The target is a bacterial TlpA family protein disulfide reductase: MNNRIYKSLSIALVLILTNFLNIQGVSAAQTLTEVKGKPAAVNFKLEDQEGKFIQLTDYKGKVVIVNFWATWCPPCRKEMPSMQRAWEKLQKEDIVMLAINIGEDSDAIFTFTAEYPVDFPLLMDKTSSVSREWHVRGLPSTYVIDPQGRIIYQAIGGREWDAPEILEKIRKLKK

The starting binder is a nanobody (VHH): QVQLQESGGGLVQPGGSLRLSCAASGTTESPLIMGWYRQAPGKERELVASIFIGGHAFYAESVEGRFTISRDNVKNTLYLQMNSLKPEDTAMYYCRDFDTNSWGQGTQVTVSS

This is the structural model for those sequences.
Amino acid sequence: MNNRIYKSLSIALVLILTNFLNIQGVSAAQTLTEVKGKPAAVNFKLEDQEGKFIQLTDYKGKVVIVNFWATWCPPCRKEMPSMQRAWEKLQKEDIVMLAINIGEDSDAIFTFTAEYPVDFPLLMDKTSSVSREWHVRGLPSTYVIDPQGRIIYQAIGGREWDAPEILEKIRKLKK
Amino acid sequence: QVQLQESGGGLVQPGGSLRLSCAASGTTESPLIMGWYRQAPGKERELVASIFIGGHAFYAESVEGRFTISRDNVKNTLYLQMNSLKPEDTAMYYCRDFDTNSWGQGTQVTVSS
Repeated sequence: MNNRIYKSLSIALVLILTNFLNIQGVSAAQTLTEVKGKPAAVNFKLEDQEGKFIQLTDYKGKVVIVNFWATWCPPCRKEMPSMQRAWEKLQKEDIVMLAINIGEDSDAIFTFTAEYPVDFPLLMDKTSSVSREWHVRGLPSTYVIDPQGRIIYQAIGGREWDAPEILEKIRKLKK
Repeated sequence: QVQLQESGGGLVQPGGSLRLSCAASGTTESPLIMGWYRQAPGKERELVASIFIGGHAFYAESVEGRFTISRDNVKNTLYLQMNSLKPEDTAMYYCRDFDTNSWGQGTQVTVSS
């Protein structure tokens, strides 16, 4: 039997195996996507559940996580516990988390927090005007803003926000 | 002022299909989010499905896999394809524009054997 035939079959088998590994690797982890151009974040002024106005520009000099969500969004609900866990760690490091609700009122949000308790500010974009200005195309959508007010990272879809890799990327922006 | 007009409701047997339409007028911009709600007798109005201007859609658990929401941003029309209908889908169905919080008058869907 010819050794070239056996070597060719062996090479073909290895190539098939490496293709399977490459396919599996594509879906392994969801992390943060770098935003090209690092555009300046558009300011907003929105009420929280207690009627206090919160402006994004009040946090210049800090890293800010801005999340867009709704109570009727299943992946938004699924990620909320990890957002709370991340916030408990990050608030000790002077990192801000703001969650902007799209198109709902304080009653809807109050009912939601009875089931999904969170302690970071929940802001109300009742007319969706801020969400439209930020070009939100799906939920959840999350943006990570550096101390200079530039959008550095985004995440479309849910994450485990207290994952060490995600926390490390956010912490590195504090400089 | 945005005006919404639903159509396509009716009487259908279990396992049947219906396609609801909602025509929007009175605006030149497509809303960021549109949705279908339903209200059965004696129950609160509930979200059935919602869809972003870019096509990203969400469904209530009770209809996922059976209903499909879609929109035509050129015609400003929202659709709900309802397959494998069940008696518990019997309700008045409403179209909503989330930007203006506008509602249509509703279209009745009745699923009975």

The site combines target loop residues Trp72, Cys73 and Val136 to Leu139 with helical Pro74, Pro75, Ser131 and Arg132. The nanobody initially surrounds Trp72 with Ile33, Leu47, Ser50, Phe58 and Phe98, lays CDR2 along the Val136 to Leu139 loop, and meets Arg132 with CDR1 and CDR3. Numbering is sequential along each chain, not by an antibody scheme, and every swap is in the binder. All structures and binding effects here are computed estimates that await experimental testing.

## Variant 1: S30G and S50R

Ser30 in CDR1 hydrogen-bonds through its backbone to the target's Arg132, and Ser50 in CDR2 rests against the target's Trp72. Swapping both is expected to hurt binding badly, and no reliable pose emerges. Arginine may be too large beside the tryptophan, or glycine may loosen CDR1.

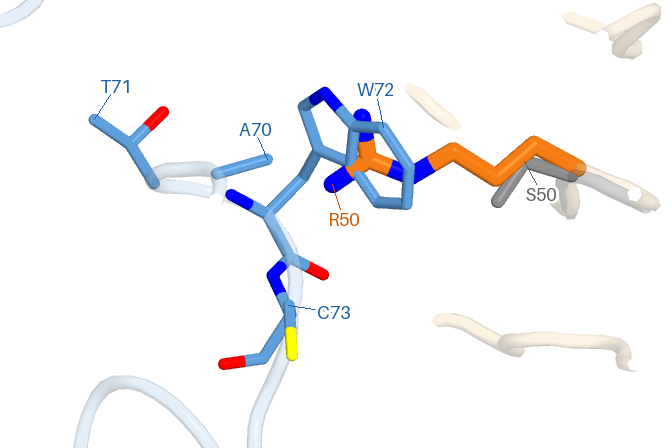
S50R overlaid on the earlier pose near Trp72 and Cys73, with the old side chain gray, the new one orange and target residues blue. These views use one predicted model apiece and draw its polar contacts as dashes; the text follows the consensus of the predictions, so the two can differ.

## Variant 2: I33M and F98W

Ile33 in CDR1 and Phe98 in CDR3 both lie against the target's Trp72. The calculation strongly disfavors this pair and cannot place the binder with confidence. Both replacements are hydrophobic, so the problem may be shape: methionine is longer and more flexible, and tryptophan bulkier.

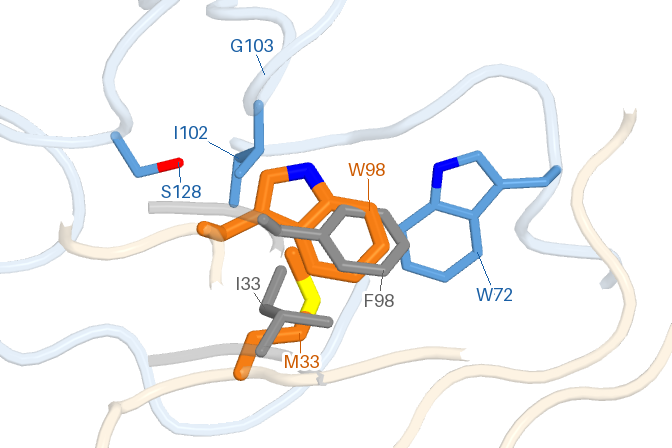
F98W and I33M beside target residues Trp72, Ile102, Gly103 and Ser128.

## Variant 3: F52L and F98L

Phe52 in CDR2 covers the target loop from Val136 to Leu139, while Phe98 contacts Trp72. With leucine at both, predicted binding is essentially unchanged, and the starting design remains the running best.

Leu98 still meets Trp72, and Leu52 keeps the loop apart from Val136. The binder's Asp99 gains a hydrogen bond to the target's Ser128, while Ile53 leaves the target's Arg137. Neither position seems to need an aromatic ring.

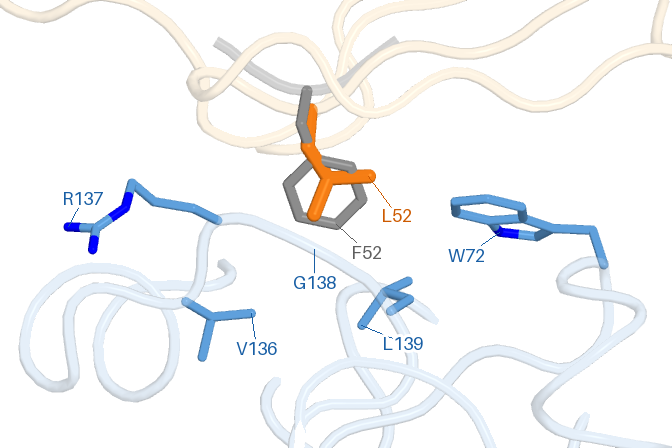
F52L with the target's Trp72 and Val136 to Leu139.

## Variant 4: F52M

Here only Phe52, on the target's Val136 to Leu139 loop, is replaced. The calculation is indifferent, and the swap is not kept. Methionine reaches the same loop residues, suggesting that a flexible nonpolar chain can substitute for the ring. The binder's Leu32 trades the target's Arg132 for Ile102.

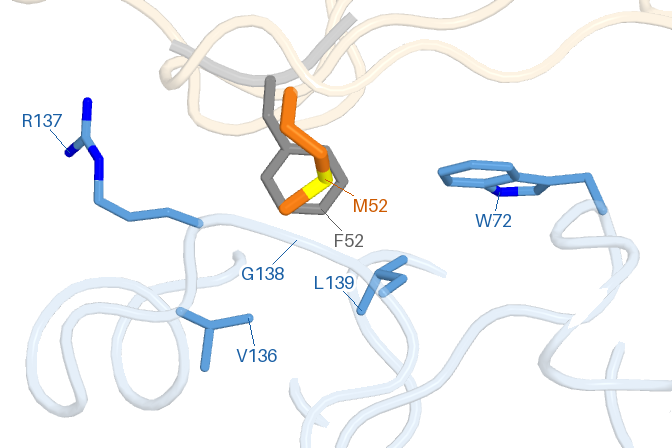
F52M alongside target residues Trp72 and Val136 to Leu139.

## Variant 5: L32I and D99R

Leu32 in CDR1 touches the target's Ser131 and Arg132, and Asp99 in CDR3 forms a salt bridge with that arginine. Together the swaps are predicted to diminish binding sharply, leaving no trustworthy pose. Turning an attractive charge pair into a repulsive one is the likelier cause, though isoleucine's branching could also matter.

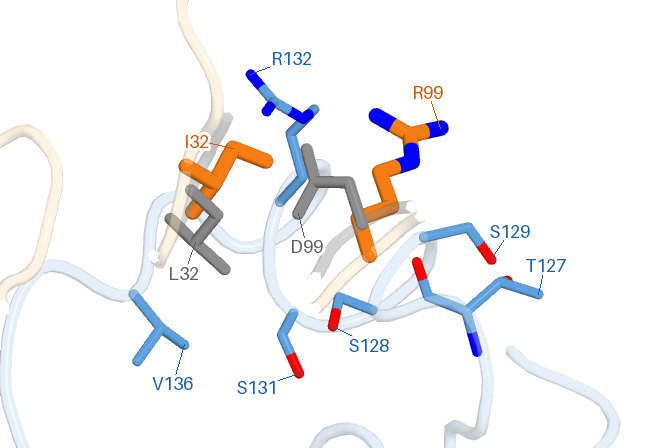
L32I and D99R overlaid on the earlier pose near the target's Ser128, Ser131 and Arg132.

## Variant 6: E29R

Glu29 in CDR1 only grazes the target's Arg132. Arginine here is expected to help binding, and this variant becomes the running best.

Arg29 packs against Arg132, bringing two positive charges close together. Arginines can stack their flat ends, which may offset the repulsion, but the contacts do not fully explain the gain.

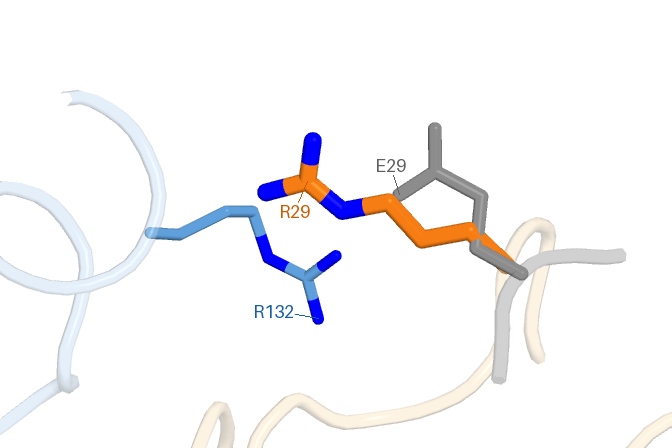
E29R next to the target's Arg132.

## Variant 7: P31E and F52D

Pro31 in CDR1 brushes the target's Arg132, and Phe52 lies along Val136 to Leu139. The double swap is heavily disfavored by the calculation, with no dependable pose. Aspartate puts a charge where nonpolar side chains have fitted, and removing proline may also relax the shape of CDR1.

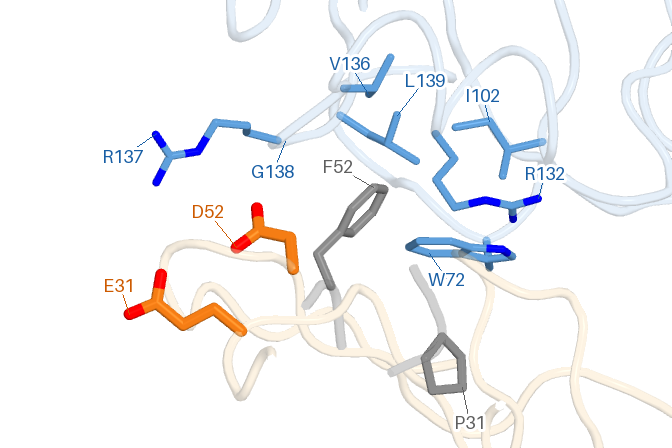
F52D and P31E with the target's Trp72, Arg132 and Val136 to Leu139.

## Variant 8: F52L and H56Q

Phe52 spans the target's Val136 to Leu139, and His56, also in CDR2, touches Gly138. This combination is predicted to boost binding, so both swaps join E29R in the running best.

Leu52 contacts Trp72, Gly138 and Leu139, while Gln56 keeps Gly138 and hydrogen-bonds to the backbone of Leu139. Elsewhere, the binder's Leu32 shifts from Arg132 to the target's Ile102, and Asp99 bonds to the target's Ser128. The glutamine's bond is a plausible source of the gain, but its effect is not isolated.

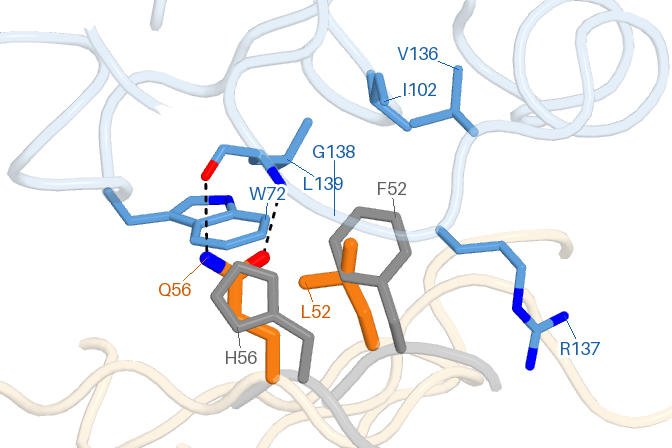
F52L and H56Q near target residues Trp72 and Val136 to Leu139.

## Variant 9: S30D

Ser30 holds the target's Arg132 by a backbone hydrogen bond. Aspartate makes no appreciable difference to predicted binding, so serine stays. The bond persists, as suits a main-chain contact, and the added negative charge forms no salt bridge.

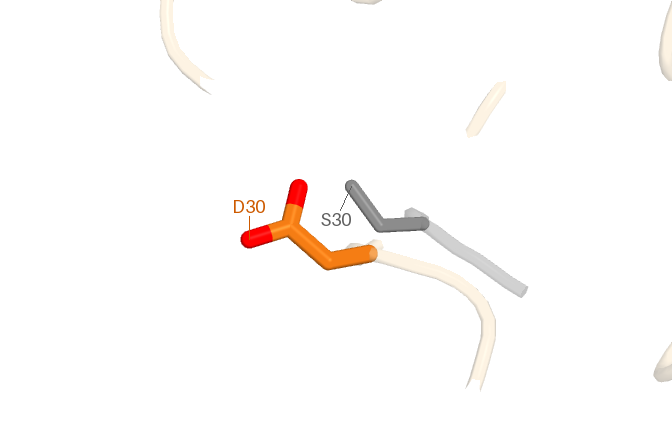
S30D, with no target residue close enough to be drawn.

## Variant 10: L32S and R96L

Leu32 now sits against the target's Ile102, Ser128 and Ser131, and Arg96 in CDR3 hydrogen-bonds to the backbone of the target's Gly103. Replacing both is expected to hurt greatly, and the binder's placement becomes uncertain. Serine offers little nonpolar surface and leucine's side chain cannot make that bond, so either loss could be responsible.

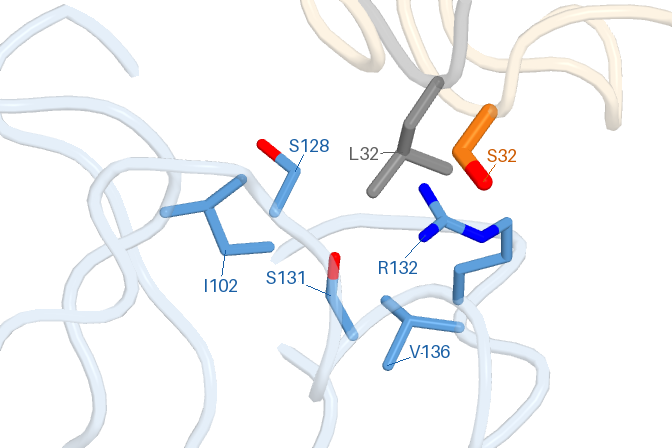
L32S amid the target's Ile102, Ser128, Ser131, Arg132 and Val136.

## Variant 11: Q56F

Gln56 touches the target's Gly138 and bonds to the Leu139 backbone. The calculation strongly disfavors phenylalanine in its place.

The ring keeps Gly138 and reaches the target's Ile156, but the hydrogen bond disappears. The binder's Leu52 picks up Arg137, and Leu32 loses Ile102. Since histidine is tolerated and glutamine accompanies a gain, position 56 appears to need polarity more than extra hydrophobic contact.

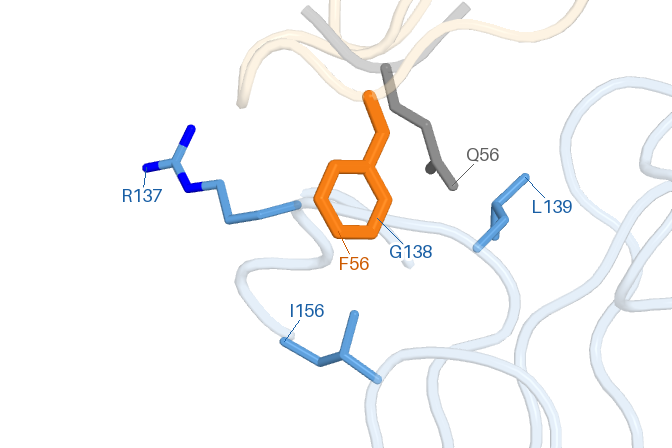
Q56F with target residues Arg137, Gly138, Leu139 and Ile156.

## Variant 12: L32K and S50I

Leu32 contacts the target's Ile102, Ser128 and Ser131, while Ser50 adjoins Trp72. A steep drop in binding is predicted for this pair.

The binder adopts a different pose, in which Ile50 still meets Trp72 but Lys32 has no stable partner. Lysine may be unwelcome between Ile102 and the positive Arg132, or added bulk at position 50 may displace the binder.

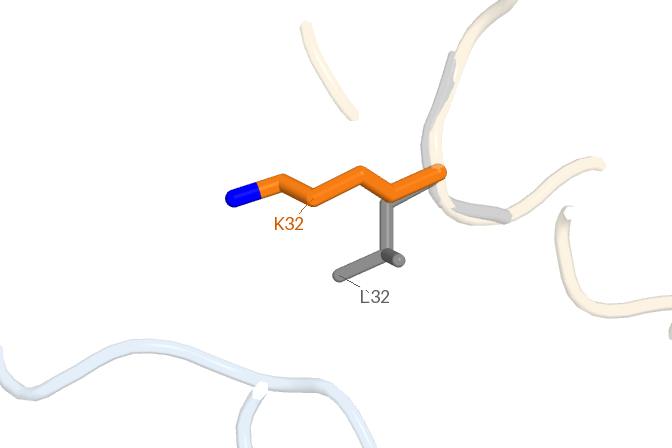
L32K with the earlier binder overlaid on the new pose, and no target residue close enough to be drawn.

## Variant 13: S30V and L52F

Ser30 makes its backbone bond to the target's Arg132, and Leu52 touches Trp72, Gly138 and Leu139. These swaps are expected to hurt binding.

Val30 retains the bond, and Phe52 adds Arg137 to leucine's contacts. However, the binder's Leu32 loses Ile102 and Asp99 loses its bond to Ser128. The ring may seat the binder differently, though valine could share the blame.

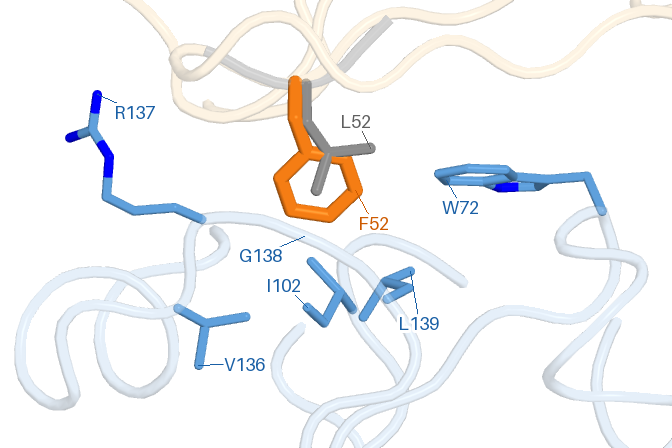
L52F near the target's Trp72, Ile102 and Val136 to Leu139.

## Variant 14: I33L and I53Y

Ile33 packs against the target's Trp72 and Ile102, whereas Ile53 in CDR2 only skims Arg132 and Arg137. The variant is predicted to diminish binding substantially.

Leu33 leaves Trp72 and retains only glancing contacts, while Tyr53 settles on Arg132. The binder's Pro31 and Gly54 gain backbone bonds to Arg132 and Arg137 respectively, but Ser30 loses its bond and Leu32 loses Ile102 and Ser128. The new bonds apparently cannot repay the disrupted CDR1 packing, which either swap might cause.

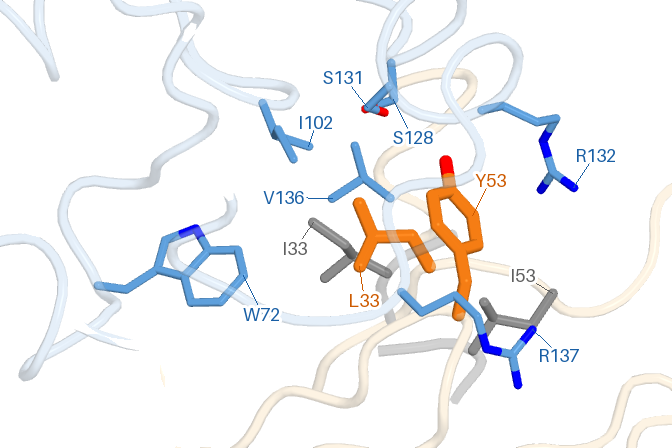
I53Y and I33L with target residues including Trp72, Ile102, Arg132 and Arg137.

## Variant 15: L32F and G54A

Leu32 rests on the target's Ile102, Ser128 and Ser131, and Gly54 in CDR2 hardly reaches Arg137. The calculation favors the pair, and both swaps enter the running best.

Phe32 keeps leucine's partners and adds Arg132 and Val136, while Ala54 packs against Arg137. Fuller packing from one or both probably outweighs the loss of the hydrogen bond between the binder's Asp99 and Ser128.

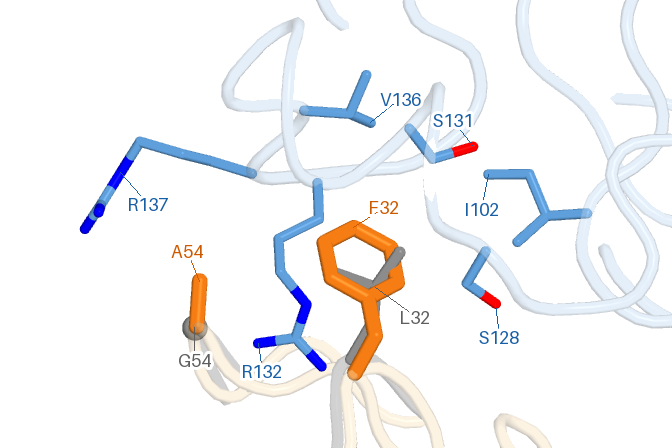
L32F and G54A among the target's Ile102, Ser128, Ser131, Arg132, Val136 and Arg137.

## Variant 16: I33S and F58K

Ile33 touches the target's Trp72 and Ile102, and Phe58 in CDR2 covers Trp72, Cys73, Pro74, Pro75 and Leu139. Binding is expected to suffer severely, and no convincing pose is found. Both swaps put polar groups against a largely nonpolar surface, probably dismantling the packing around Trp72.

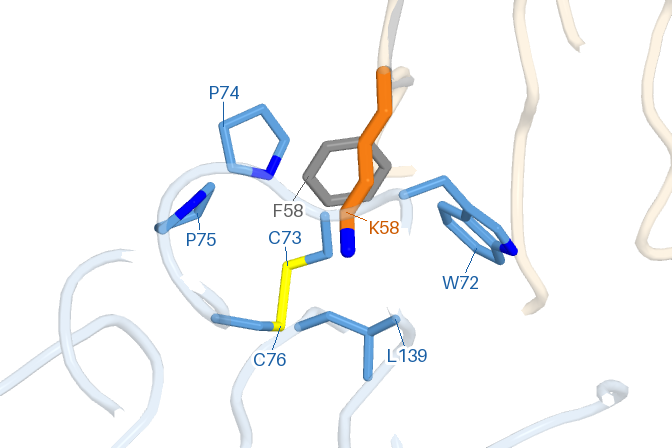
F58K overlaid on the earlier pose beside the target's Trp72 to Cys76 and Leu139.

## Variant 17: I53S and R96Y

In the running best, Ile53 makes only marginal contact with the target's Arg132, as does Arg96 with Gly103. Changing both is disfavored by the calculation. Neither new residue finds a lasting target contact. Such small interface changes explain little, so the original residues may instead support the binder's own loops.

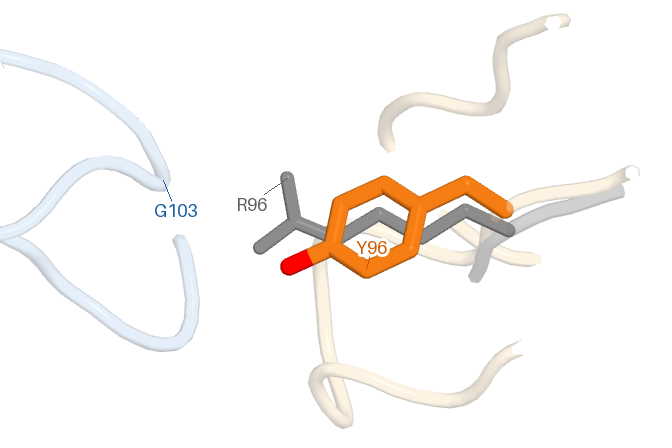
R96Y near the target's Gly103.

## Variant 18: P31E and D99N

Pro31 lightly touches the target's Arg132, with which Asp99 forms its salt bridge. These swaps are predicted to diminish binding by a wide margin.

Glu31 remains peripheral, Asn99 only brushes the target's Thr127 to Ser129 and Arg132, and the binder's Phe32 loses Ile102. The missing salt bridge is a likely cause, although P31E appears in both this variant and variant 7 and may itself be costly.

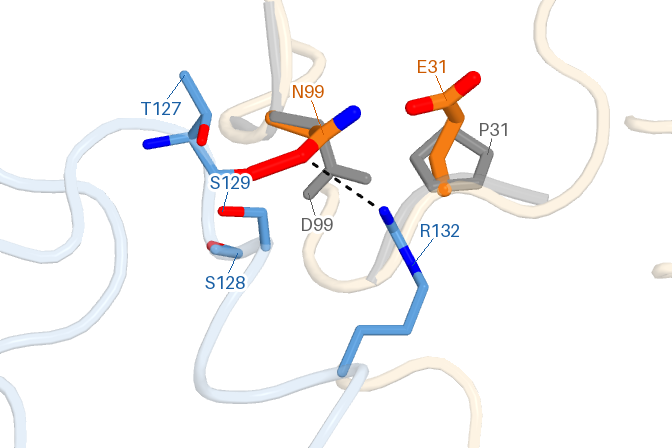
D99N and P31E near the target's Thr127 to Ser129 and Arg132, with the earlier binder overlaid on the new pose.

## The resulting design

The overall best is variant 15, carrying E29R, L32F, F52L, G54A and H56Q. It is predicted to bind far better than the start, with a confidently modelled interface: QVQLQESGGGLVQPGGSLRLSCAASGTTRSPFIMGWYRQAPGKERELVASILIAGQAFYAESVEGRFTISRDNVKNTLYLQMNSLKPEDTAMYYCRDFDTNSWGQGTQVTVSS

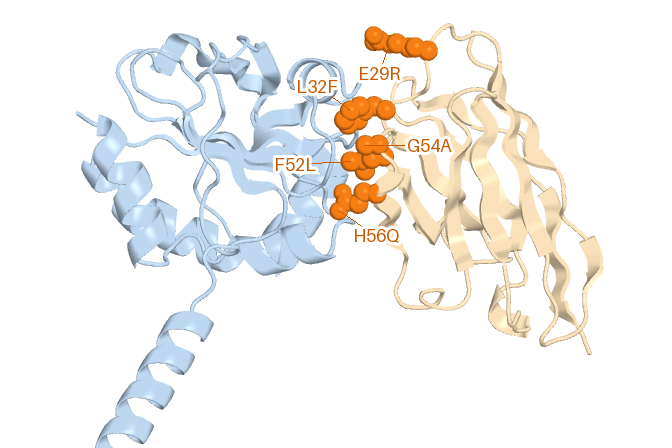
The final complex, with the target pale blue, the binder pale orange and side chains that differ from the start as orange spheres.

## What this target wants

The predictions favor a close, mostly nonpolar fit around the target's Trp72, supplied by the binder's Ile33, Leu47, Ser50, Leu52, Phe58 and Phe98. Position 52 accepts several hydrophobic side chains, and position 98 tolerates leucine alongside F52L. Along the target's Arg137 to Leu139, the favored design has a small alanine at 54 and a glutamine at 56 that bonds to the backbone.

Around the target's Arg132, the calculation favors a large hydrophobic residue at binder position 32 that also reaches Ile102, aspartate at 99 for the salt bridge, and arginine at 29 despite the like charge. Position 30 contributes through its backbone.

The clearest thing to avoid is phenylalanine at 56. Variants with charges at 32, 52 or 58, more bulk at 50, or replacements for Pro31, Ile33, Ile53, Arg96 or Asp99 are also disfavored, though each of those warnings rests on paired swaps.